# Side-Chain Swaps on a Two-Helix Interface: A Minibinder Against a Phage Portal Protein

## The starting design and how it sits

The target is a phage portal protein from *Paenibacillus*; the sequence used may be one domain of it. Portal proteins form the ring-shaped channel through which phage DNA enters and leaves the capsid. Nothing here has been tested at the bench: the structures and the outcomes alike are computed.

Target sequence: MNIEITSPSGQRLLSYLSGHYENSDIAKELLQSEGVEFDNLHRLIEETLNQNFVDTATWALERWENELAIPVDRNKPILERRSVVKSKIRGSGPATIELLKTVAQSYERGAIDVIDTVGEYSFEIRFIDTLGVPPNLHDMKAAIEEVKPAHLDVRYAFRYLTVAEVEGMTLQQLENTTLDKFAWG

Starting binder, 89 residues: GDDDDDYDLDELLERLKKFEDNPEIRKLAEEIKKVKDRMVARIDKAFAGKPELAEAREKVKKKSRSLLAREVLEAFGGANPDLAFILNN

Folding the sequences together gives this model.
Amino acid sequence: MNIEITSPSGQRLLSYLSGHYENSDIAKELLQSEGVEFDNLHRLIEETLNQNFVDTATWALERWENELAIPVDRNKPILERRSVVKSKIRGSGPATIELLKTVAQSYERGAIDVIDTVGEYSFEIRFIDTLGVPPNLHDMKAAIEEVKPAHLDVRYAFRYLTVAEVEGMTLQQLENTTLDKFAWG
Amino acid sequence: GDDDDDYDLDELLERLKKFEDNPEIRKLAEEIKKVKDRMVARIDKAFAGKPELAEAREKVKKKSRSLLAREVLEAFGGANPDLAFILNN
């Protein structure tokens, strides 16, 4: 009776090996077992990383609920639990996000975005257009610290040239680009 | 040869240490290591008592470690492409 490999990772593993193994029930059992475990790990990694956002959180949603003093009720539909968390955030959050964006935009000509990361108790100010560290960053940081809620951290995400963008540049373009437009590191 | 195309799982786990201050990354690194250890144990058990297959045993181990590293990188890339880039470089 032949063992069949149904796991996607198991099929990939078989393809890495010579054809000797496709007729061995012991090898197929091994590759199917490994493949299933690799598939499960892949899902665990994605699900764990997705817990950093309210809209995708499942088992980690109670982290936000506890911090916001919302009673955890695992019998509620997940979408309702997420709505309550978002409502608590918005009770002080939407006006805060818009204020932070307005203040940051007054110091920066290029487009910016303000992204809340509620699971990490932080806001991210992301520079969309300006390459490298913006010239008015120091003054912007001071203004943001004055207006942001004390319990939240603010992070700054800068736009740097990607490897693909650098590879597409002519020598003249590279000579005209200051070093602060590249990520150090 | 084929050796030049393989991912190094140990190097991947070492690079994940750069993110040890994130408890979720730390937990994932522990789970990856557990999967690796179980993988090695399963291969050793399946080849036990078969010394004539020693070359096949080591080739299966090598390719399984490389696939595990690829699956981990792909999973990180699906959730956060910047993390996958950092982990691969």

The binder lays two helices on a largely helical face of the target. Along helix 2, Leu28 sits on the target's Leu44, Ile45, Thr48 and Leu49, Ile32 on Leu41, Val35 on Glu37, Phe38 and Leu41, and Ile43 and Ala46 on Leu30. Charged residues frame this greasy strip: binder Glu24 pairs with target Arg63, and binder Arg38 and Arg42 pair with the target's acidic Glu34 and Glu37.

Helix 3 begins near target Tyr21 and Leu17, where Ala56 and Val60 pack. Its middle holds Leu67, which touches target Ser9, Arg12, Leu13, Tyr16 and Phe38. Its far end brings Val72, Ala75, Phe76 and Ala79 to the target's His42, Ile45 and Leu49.

Each variant below is built on the template, meaning the best design so far, and replaces it only by ranking better.

## Glu31Lys, Val72Tyr and Phe76Leu

Three swaps arrive together. In the template, Glu31 on helix 2 packs on target Leu44. On helix 3, Val72 packs on target Ile45, and Phe76 covers Ile45 and Leu49. The variant reverses a charge, puts a large polar-tipped ring in place of a small side chain, and trims an aromatic ring to leucine.

It ranks far worse, and the template stays. The model finds no placement it trusts, so there are no new contacts to read. One possible reason is that tyrosine is too bulky for valine's place, but the three swaps are not separated.

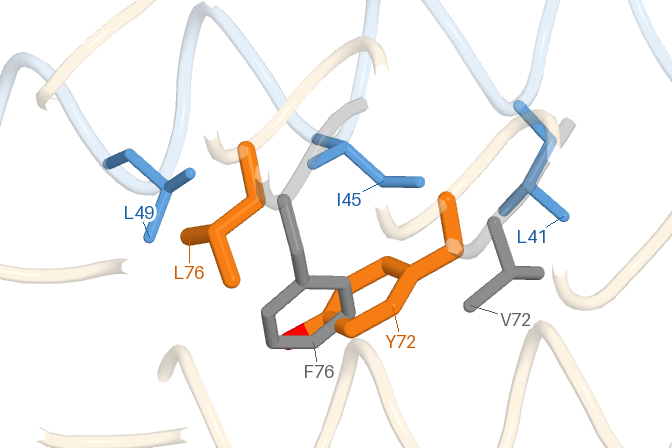
Close-up of Phe76Leu and Val72Tyr, with the old side chains in gray, the new ones in orange and target residues Leu41, Ile45 and Leu49 in blue. These views use one predicted model apiece and draw its polar contacts as dashes; the text follows the consensus of the predictions, so the two can differ.

## Phe76Ala

This variant makes one swap on the starting design. Phe76 spreads its ring over target Ile45 and Leu49, and alanine keeps only a stub of that side chain.

The swap is predicted to be damaging: the variant ranks worse, and the template is unchanged. The pose is again too uncertain to give contacts. Since this is the only change, the drop belongs to it, probably through lost hydrophobic cover over the two target residues.

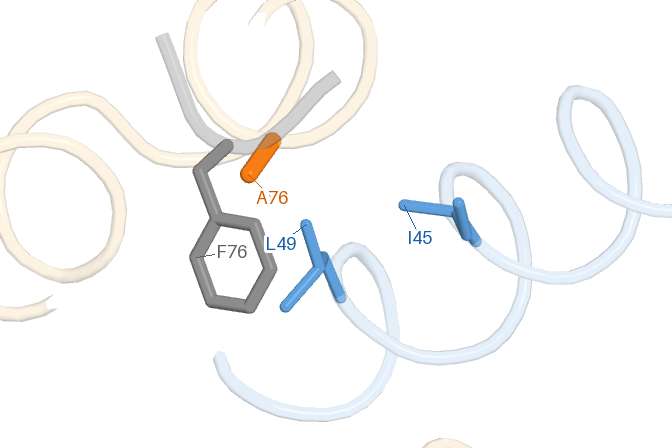
Close-up of Phe76Ala beside target residues Ile45 and Leu49.

## Met39Leu, Lys50Glu, Phe76Arg and Ala79Gly

Met39 on helix 2 packs on target Glu34 and Phe38. Lys50, in the loop between the two helices, only grazes target Ile26. Phe76 sits on Ile45 and Leu49, and Ala79, one turn further along, packs on Leu49. The variant changes all four, placing a charged arginine at 76 and a glycine at 79.

By the score it is far inferior to the template, which stays in place. No reliable pose emerges. Arginine's charge is a plausible problem against greasy Ile45 and Leu49, though any of the four could contribute.

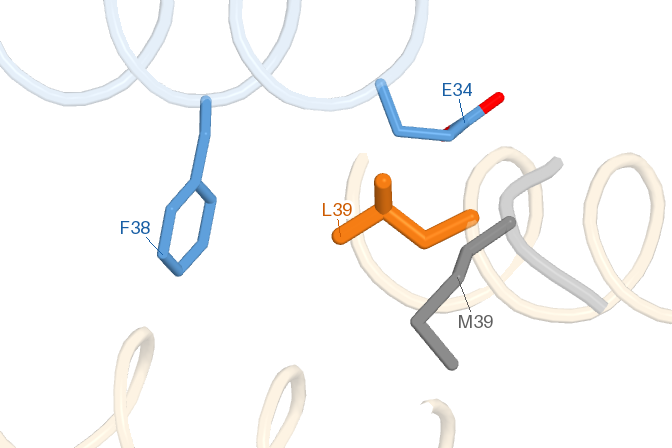
Close-up of Met39Leu beside target residues Glu34 and Phe38.

## Leu28Ile, Val35Asn and Arg38Trp

All three swaps fall on helix 2. Leu28 packs on target Leu44, Ile45, Thr48 and Leu49; Val35 packs on Glu37, Phe38 and Leu41; Arg38 forms a salt bridge with Glu37. The variant reshapes one greasy side chain, makes another polar, and trades a charge for a large aromatic ring.

It ranks better and becomes the new template. Ile28 keeps all its neighbors except Leu44. Asn35 hydrogen-bonds through its side chain to the backbone of target Glu37 while still packing on Phe38 and Leu41. Trp38 lies against Ser33, Glu34 and Glu37. Elsewhere, binder Arg42 loses its salt bridge with target Glu34, while binder Ser64 gains a hydrogen bond to that residue. Broader packing by tryptophan may outweigh the lost charge pairs, but the credit is shared.

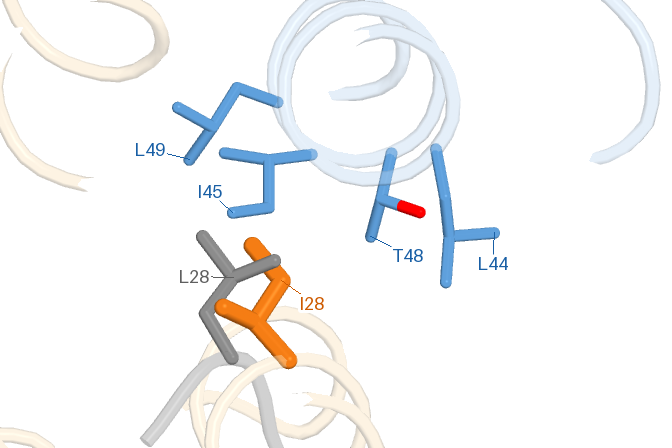
Close-up of Leu28Ile beside target residues Leu44, Ile45, Thr48 and Leu49.

## Glu71Thr

Glu71, midway along helix 3, looks well employed. It forms a salt bridge with target Arg12 and hydrogen bonds to Ser9 and His42, and its backbone also bonds to His42. Threonine is shorter and uncharged, so it cannot keep the salt bridge.

The variant is nevertheless more likely to bind, by the model, and it becomes the template. Thr71 now packs on target Phe38 and His42. This swap stands alone, so the gain is its own. A count of polar contacts would not have foretold it; perhaps a small, neutral side chain simply suits the surface of Phe38 better.

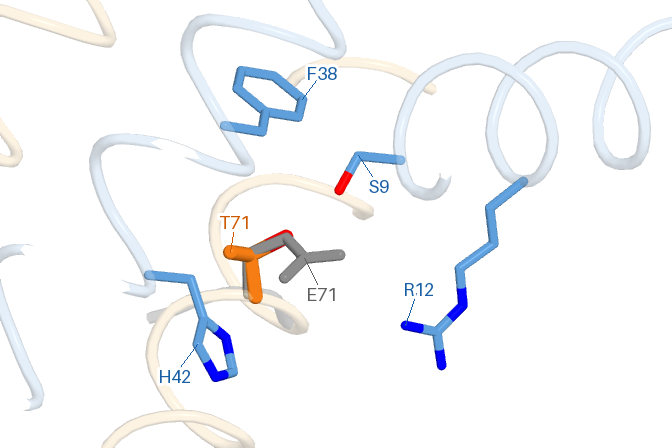
Close-up of Glu71Thr beside target residues Ser9, Arg12, Phe38 and His42.

## Glu31Gln, Lys63Asp and Thr71Leu

Glu31 still packs on target Leu44, Lys63 on helix 3 packs on Tyr16 and Leu17, and the newly installed Thr71 rests on Phe38 and His42. The variant neutralizes the first, reverses the charge of the second and makes the third fully greasy.

It ranks worse, and the template holds. Yet all three new side chains touch the same target residues as before. The visible losses are small: binder Val60 no longer packs on target Tyr21, nor binder Arg70 on target Arg12. These contacts do not explain the result, and no one swap can be blamed.

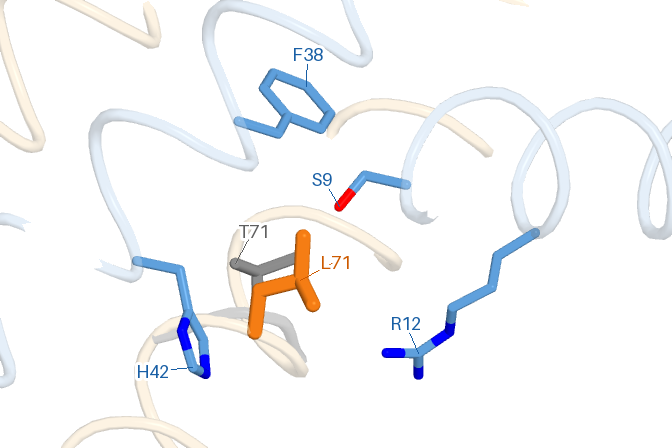
Close-up of Thr71Leu beside target residues Ser9, Arg12, Phe38 and His42.

## Phe76Ala and Asn80Asp

Phe76Ala returns, now on a changed template and with a partner. Phe76 still packs on target Ile45 and Leu49. Asn80, in the loop after helix 3, packs on target Phe53, and aspartate has a similar size but adds a negative charge.

This time the variant is superior by the score and becomes the template. Ala76 makes only slight contact with Ile45 and Leu49, Asp80 stays against Phe53, and Thr71 loses its packing on Phe38. The contacts do not account for the gain. Phe76Ala alone hurt the starting design, so either Asn80Asp or the altered surroundings may make the difference.

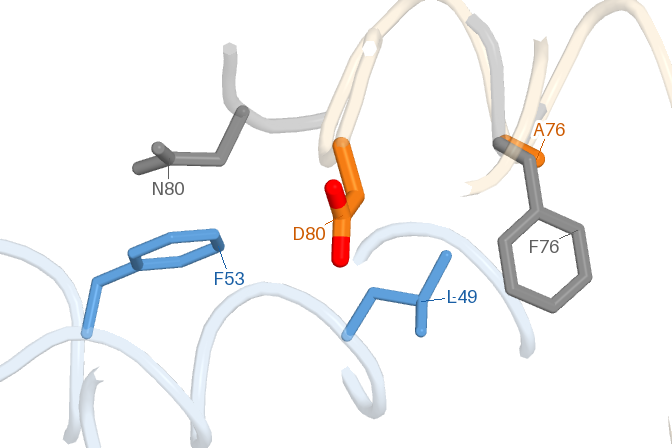
Close-up of Phe76Ala and Asn80Asp, with the old binder laid onto the new pose, beside target residues Leu49 and Phe53.

## Ile86Phe

Ile86 belongs to helix 4, near the end of the binder, and has no lasting contact with the target. Phenylalanine is larger and aromatic but equally greasy.

The swap is predicted to be tolerated. The variant ranks about level with the template, which is kept. Phe86 does not reach the target either, which fits the flat result. Small new contacts appear at a distance, binder Glu24 with target Asn52 and binder Lys27 with target Thr48, without a visible benefit.

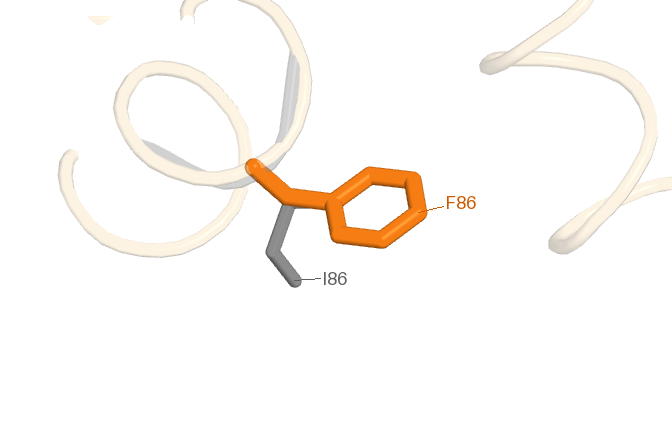
Close-up of Ile86Phe, where no target residue is close enough to be drawn.

## Arg70Met

Arg70 on helix 3 lies close to target Arg12, positive beside positive. Methionine is also long and flexible but carries no charge, so this swap asks whether the apparent clash matters.

By the model it hardly does: the variant ranks about the same, and the template remains. Met70 packs on target Tyr16, while binder Lys59 loses its contact with target Leu17. Relief from the like charges may be minor, or offset by what is lost.

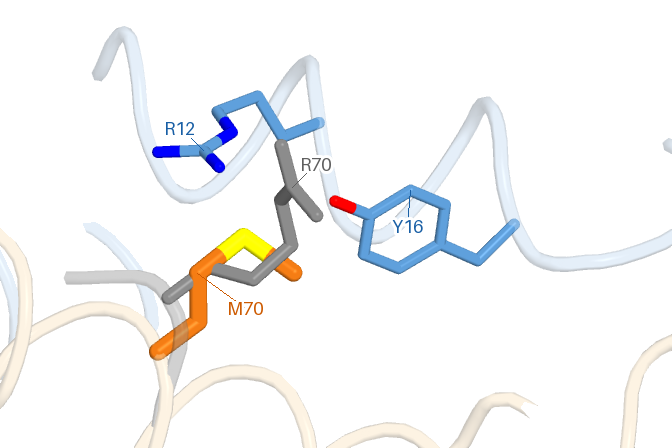
Close-up of Arg70Met beside target residues Arg12 and Tyr16.

## Glu31Trp, Lys59Leu and Val60Ala

Glu31 packs on target Leu44, Lys59 on Leu17, and Val60 on Leu17 and Tyr21. The variant brings a very large ring to helix 2, and on helix 3 it turns a lysine greasy and shrinks a valine.

It is much less likely to bind, by the model, so the template stays. The new side chains do find partners: Trp31 packs on target Ile45 and Leu49 and hydrogen-bonds to Thr48, and Leu59 packs on Tyr16. But Ala60 only skims Leu13, and the whole pose shifts. Binder Asn35 loses its hydrogen bond to Glu37 and its packing on Phe38, and Met39 also leaves Phe38. Tryptophan's bulk may push the helix out of place, though the trio is not separated.

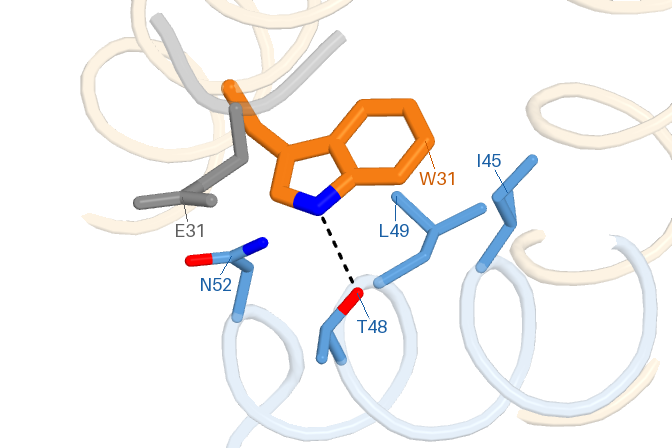
Close-up of Glu31Trp, with the old binder laid onto the new pose, beside target residues Ile45, Thr48, Leu49 and Asn52.

## Glu24Ser, Leu67Gly and Ala76Met

Glu24 packs on target Thr48 and Gln51 and pairs with Arg63. Leu67 fills the middle of the helix 3 contact, touching Ser9, Arg12, Leu13, Tyr16 and Phe38. Ala76 only brushes Ile45 and Leu49. The variant shortens the first, strips the second of its side chain and enlarges the third.

It is expected to hurt binding, ranking worse than the template, which stays. Ser24 hydrogen-bonds to target Asn52 but gives up the salt bridge. Met76 does pack on Leu49, while Gly67 has only faint contact with Leu13, Tyr16 and Phe38. The emptied center at 67 is a likely contributor, not a proven one.

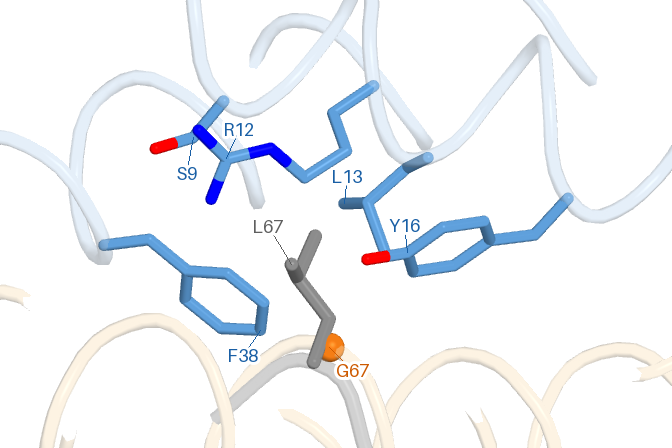
Close-up of Leu67Gly beside target residues Ser9, Arg12, Leu13, Tyr16 and Phe38.

## Arg42Pro, Ile43Phe, Ala46Gln and Ala75Asn

Three swaps cluster near the end of helix 2. There Arg42 packs on target Leu30 and hydrogen-bonds to Ser33, Ile43 packs on Leu30 and Glu34, and Ala46 packs on Leu30. The fourth is on helix 3, where Ala75 packs on His42 and Ile45.

The variant ranks far worse, and the template is untouched. The model offers no dependable pose. Proline inside a helix commonly disrupts it, which makes Arg42Pro a natural suspect, but the other three cannot be cleared.

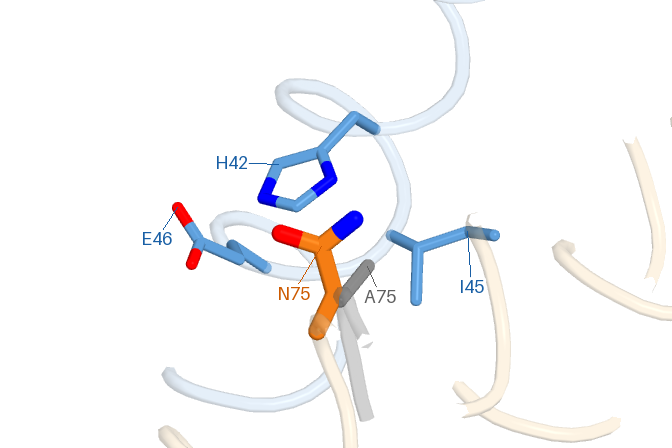
Close-up of Ala75Asn, with the variant laid onto the earlier design's pose, beside target residues His42, Ile45 and Glu46.

## Pro23Gln, Ala56Trp and Val72Gln

Pro23, at the start of helix 2, makes faint contact with target Arg63. Ala56, early in helix 3, packs on Tyr21, and Val72 packs on Ile45. The variant puts the largest side chain in place of one of the smallest, and a polar one in place of valine.

This combination is predicted to be severely damaging, and the template stays. With no trustworthy pose, the cause must be inferred: tryptophan may not fit where alanine sits close to Tyr21. Losing valine's greasy contact could matter as well.

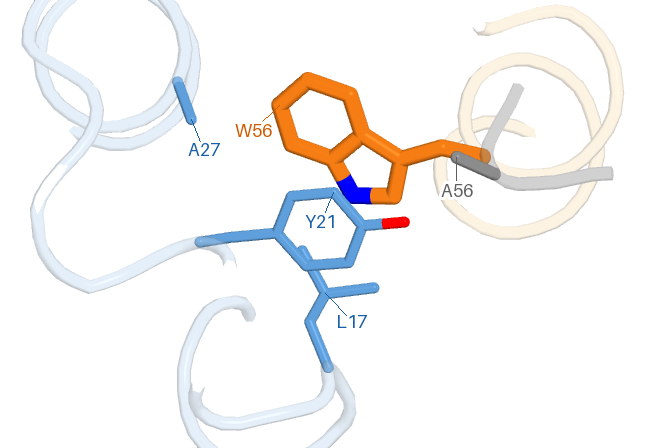
Close-up of Ala56Trp beside target residues Leu17, Tyr21 and Ala27.

## Glu31Lys, Phe47Leu and Glu74Ser

Glu31Lys reappears in new company. Glu31 packs on target Leu44, Phe47 near the end of helix 2 barely meets Leu30, and Glu74 on helix 3 holds a salt bridge with target Arg12.

The variant ranks far worse than the template, which is kept, and its pose cannot be relied on. Serine cannot replace Glu74's charge opposite Arg12, which may be part of the cost. Glu31Lys has now appeared in two poor combinations, but never by itself.

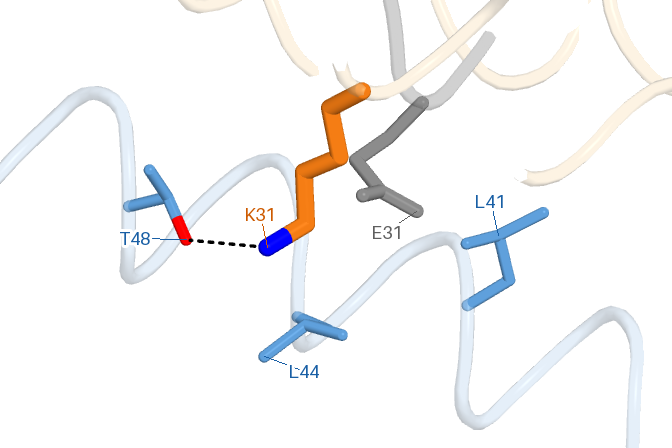
Close-up of Glu31Lys beside target residues Leu41, Leu44 and Thr48.

## Val60Ile

Val60 packs on target Leu17 and Tyr21. Isoleucine adds a single carbon and keeps the greasy character.

The score barely moves, and the template stays. Ile60 holds both contacts and adds one with target Leu30, while binder Ile32 also packs on Leu41. The extra reach appears neutral, perhaps because valine already covers this patch well enough.

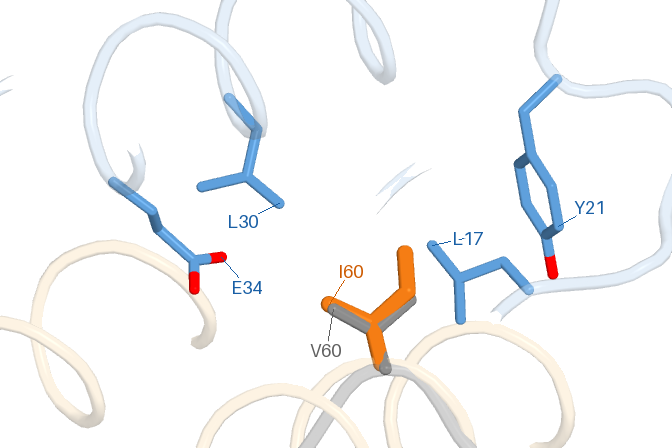
Close-up of Val60Ile beside target residues Leu17, Tyr21, Leu30 and Glu34.

## Arg15Lys, Glu24Met, Asn35Ser and Ile86Phe

Arg15 on helix 1 and Ile86 on helix 4 have no lasting target contact. Glu24 packs on target Thr48 and Gln51 and pairs with Arg63. Asn35 hydrogen-bonds to the backbone of Glu37 and packs on Phe38 and Leu41. The variant keeps the charge at 15, makes 24 greasy, shortens 35 and enlarges 86.

It ranks better and becomes the template. Met24 gives up the salt bridge but packs on Thr48, Gln51, Asn52 and Trp59. Ser35 hydrogen-bonds to Glu37 and packs on it, losing Phe38 and Leu41. Methionine's greasy surface plausibly suits the neighborhood of Trp59. Ile86Phe was neutral alone on this same template, so the gain probably lies with the other swaps or with the combination.

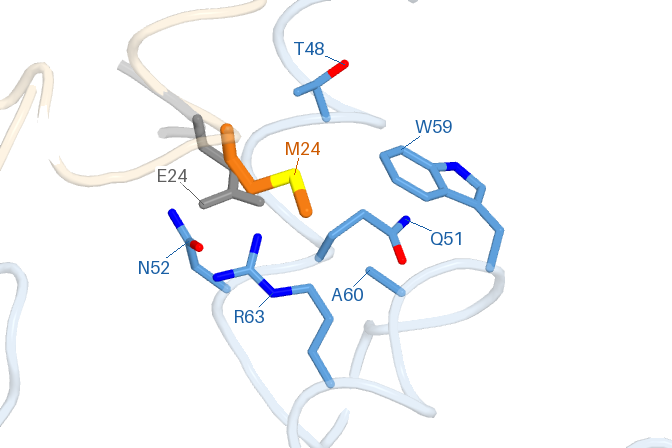
Close-up of Glu24Met beside target residues Thr48, Gln51, Asn52, Trp59, Ala60 and Arg63.

## Ile28Leu, Ala56Lys and Ala79Asp

The first swap restores the leucine of the starting design. Ile28 packs on target Ile45, Thr48 and Leu49; Ala56 lightly touches Tyr21; Ala79 packs on Glu46 and Leu49.

The variant ranks worse, and the template stands. Leu28 keeps only Ile45, and Asp79 has no lasting contact, although Lys56 does pack on Tyr21. Met24 also loses Asn52 and Trp59. A negative charge at 79, near the target's own Glu46, is one likely drawback among three untested separately.

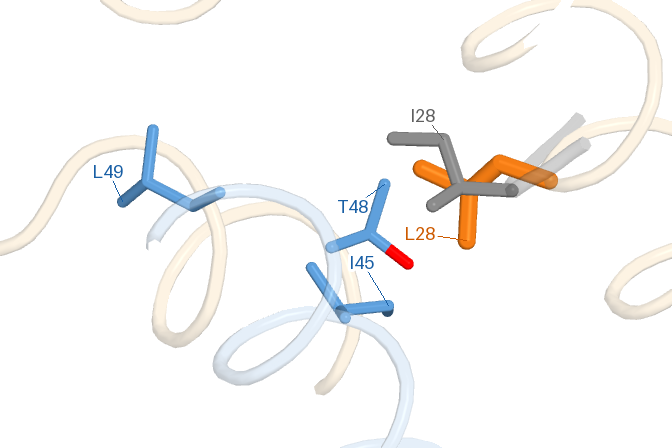
Close-up of Ile28Leu beside target residues Ile45, Thr48 and Leu49.

## Phe19Gln, Ala75Gln and Phe86Leu

Phe19 on helix 1 and Phe86 on helix 4 do not touch the target in any lasting way. Ala75 packs on target His42 and Ile45. The variant makes 19 and 75 polar and trims the ring at 86.

It is far inferior by the score, so the template is retained. Yet Gln75 gains contacts: it hydrogen-bonds to His42 and packs on His42, Ile45 and Glu46. Other contacts slip, including Met24 with Asn52 and Ile32 with Ile45. The added contacts at 75 do not explain the large drop; swapping greasy Phe19 for a polar residue may instead disturb the binder's own fold.

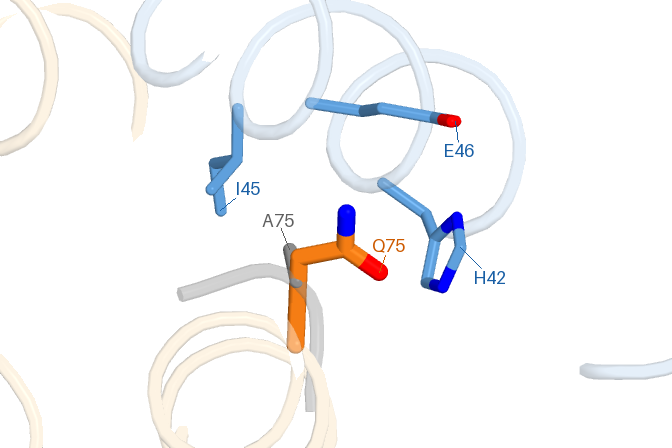
Close-up of Ala75Gln beside target residues His42, Ile45 and Glu46.

## The final design

The best design overall is the one that took in Arg15Lys, Glu24Met, Asn35Ser and Ile86Phe, on top of the earlier accepted swaps. It ranks far better than the starting design, and its modelled interface is confident.

Final binder: GDDDDDYDLDELLEKLKKFEDNPMIRKIAEEIKKSKDWMVARIDKAFAGKPELAEAREKVKKKSRSLLARTVLEAAGGADPDLAFFLNN

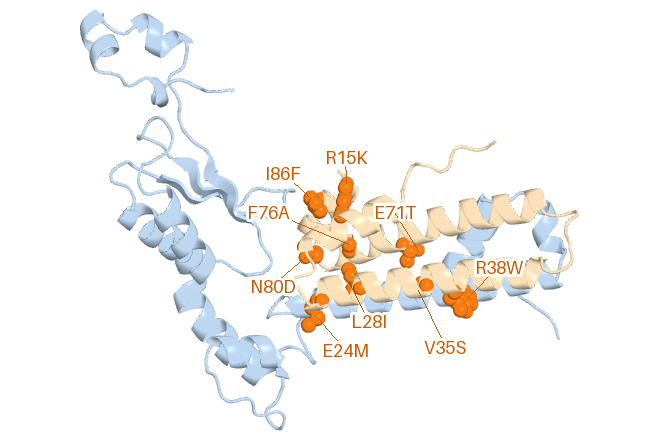
The whole final complex, with the target in pale blue, the binder in pale orange and the side chains that differ from the start as orange spheres.

## What this target wants from a binder

The predictions favor two helices that press modest, greasy side chains onto the target's helical face. On helix 2, Ile28 and Ile32 serve the strip formed by Leu41, Ile45, Thr48 and Leu49, while Ile43 and Ala46 cover Leu30. On helix 3, Val60 serves Leu17 and Tyr21, where isoleucine does equally well, and Leu67 fills the center around Leu13, Tyr16 and Phe38.

At the edges, the favored chemistry is more mixed. Trp38 and a small polar residue at 35 work beside the acidic Glu34 and Glu37, and Met24 goes with Trp59, though each arrived in a group. Threonine at 71 has the clearest support, because Glu71Thr helped alone. Glu74 remains opposite Arg12, the one salt bridge left in the final interface. Arg70 can evidently be replaced by methionine at no predicted cost.

Position 76 teaches caution. Alanine there hurt the starting design, yet appeared in a better one alongside Asp80. The value of a side chain depends on its surroundings.

As for what to avoid, the predictions speak against large or polar replacements at Val72 and polar ones at Ala75, against glycine or aspartate at Ala79, and against lysine, glutamine or tryptophan at Glu31. All of these came in groups, so they are warnings rather than verdicts. Bulk at Ala56, a bare glycine at 67 and a proline within helix 2 carry the same doubt. Finally, extra contacts are not a goal in themselves: Trp31 and Gln75 both gained some, in variants that ranked far worse.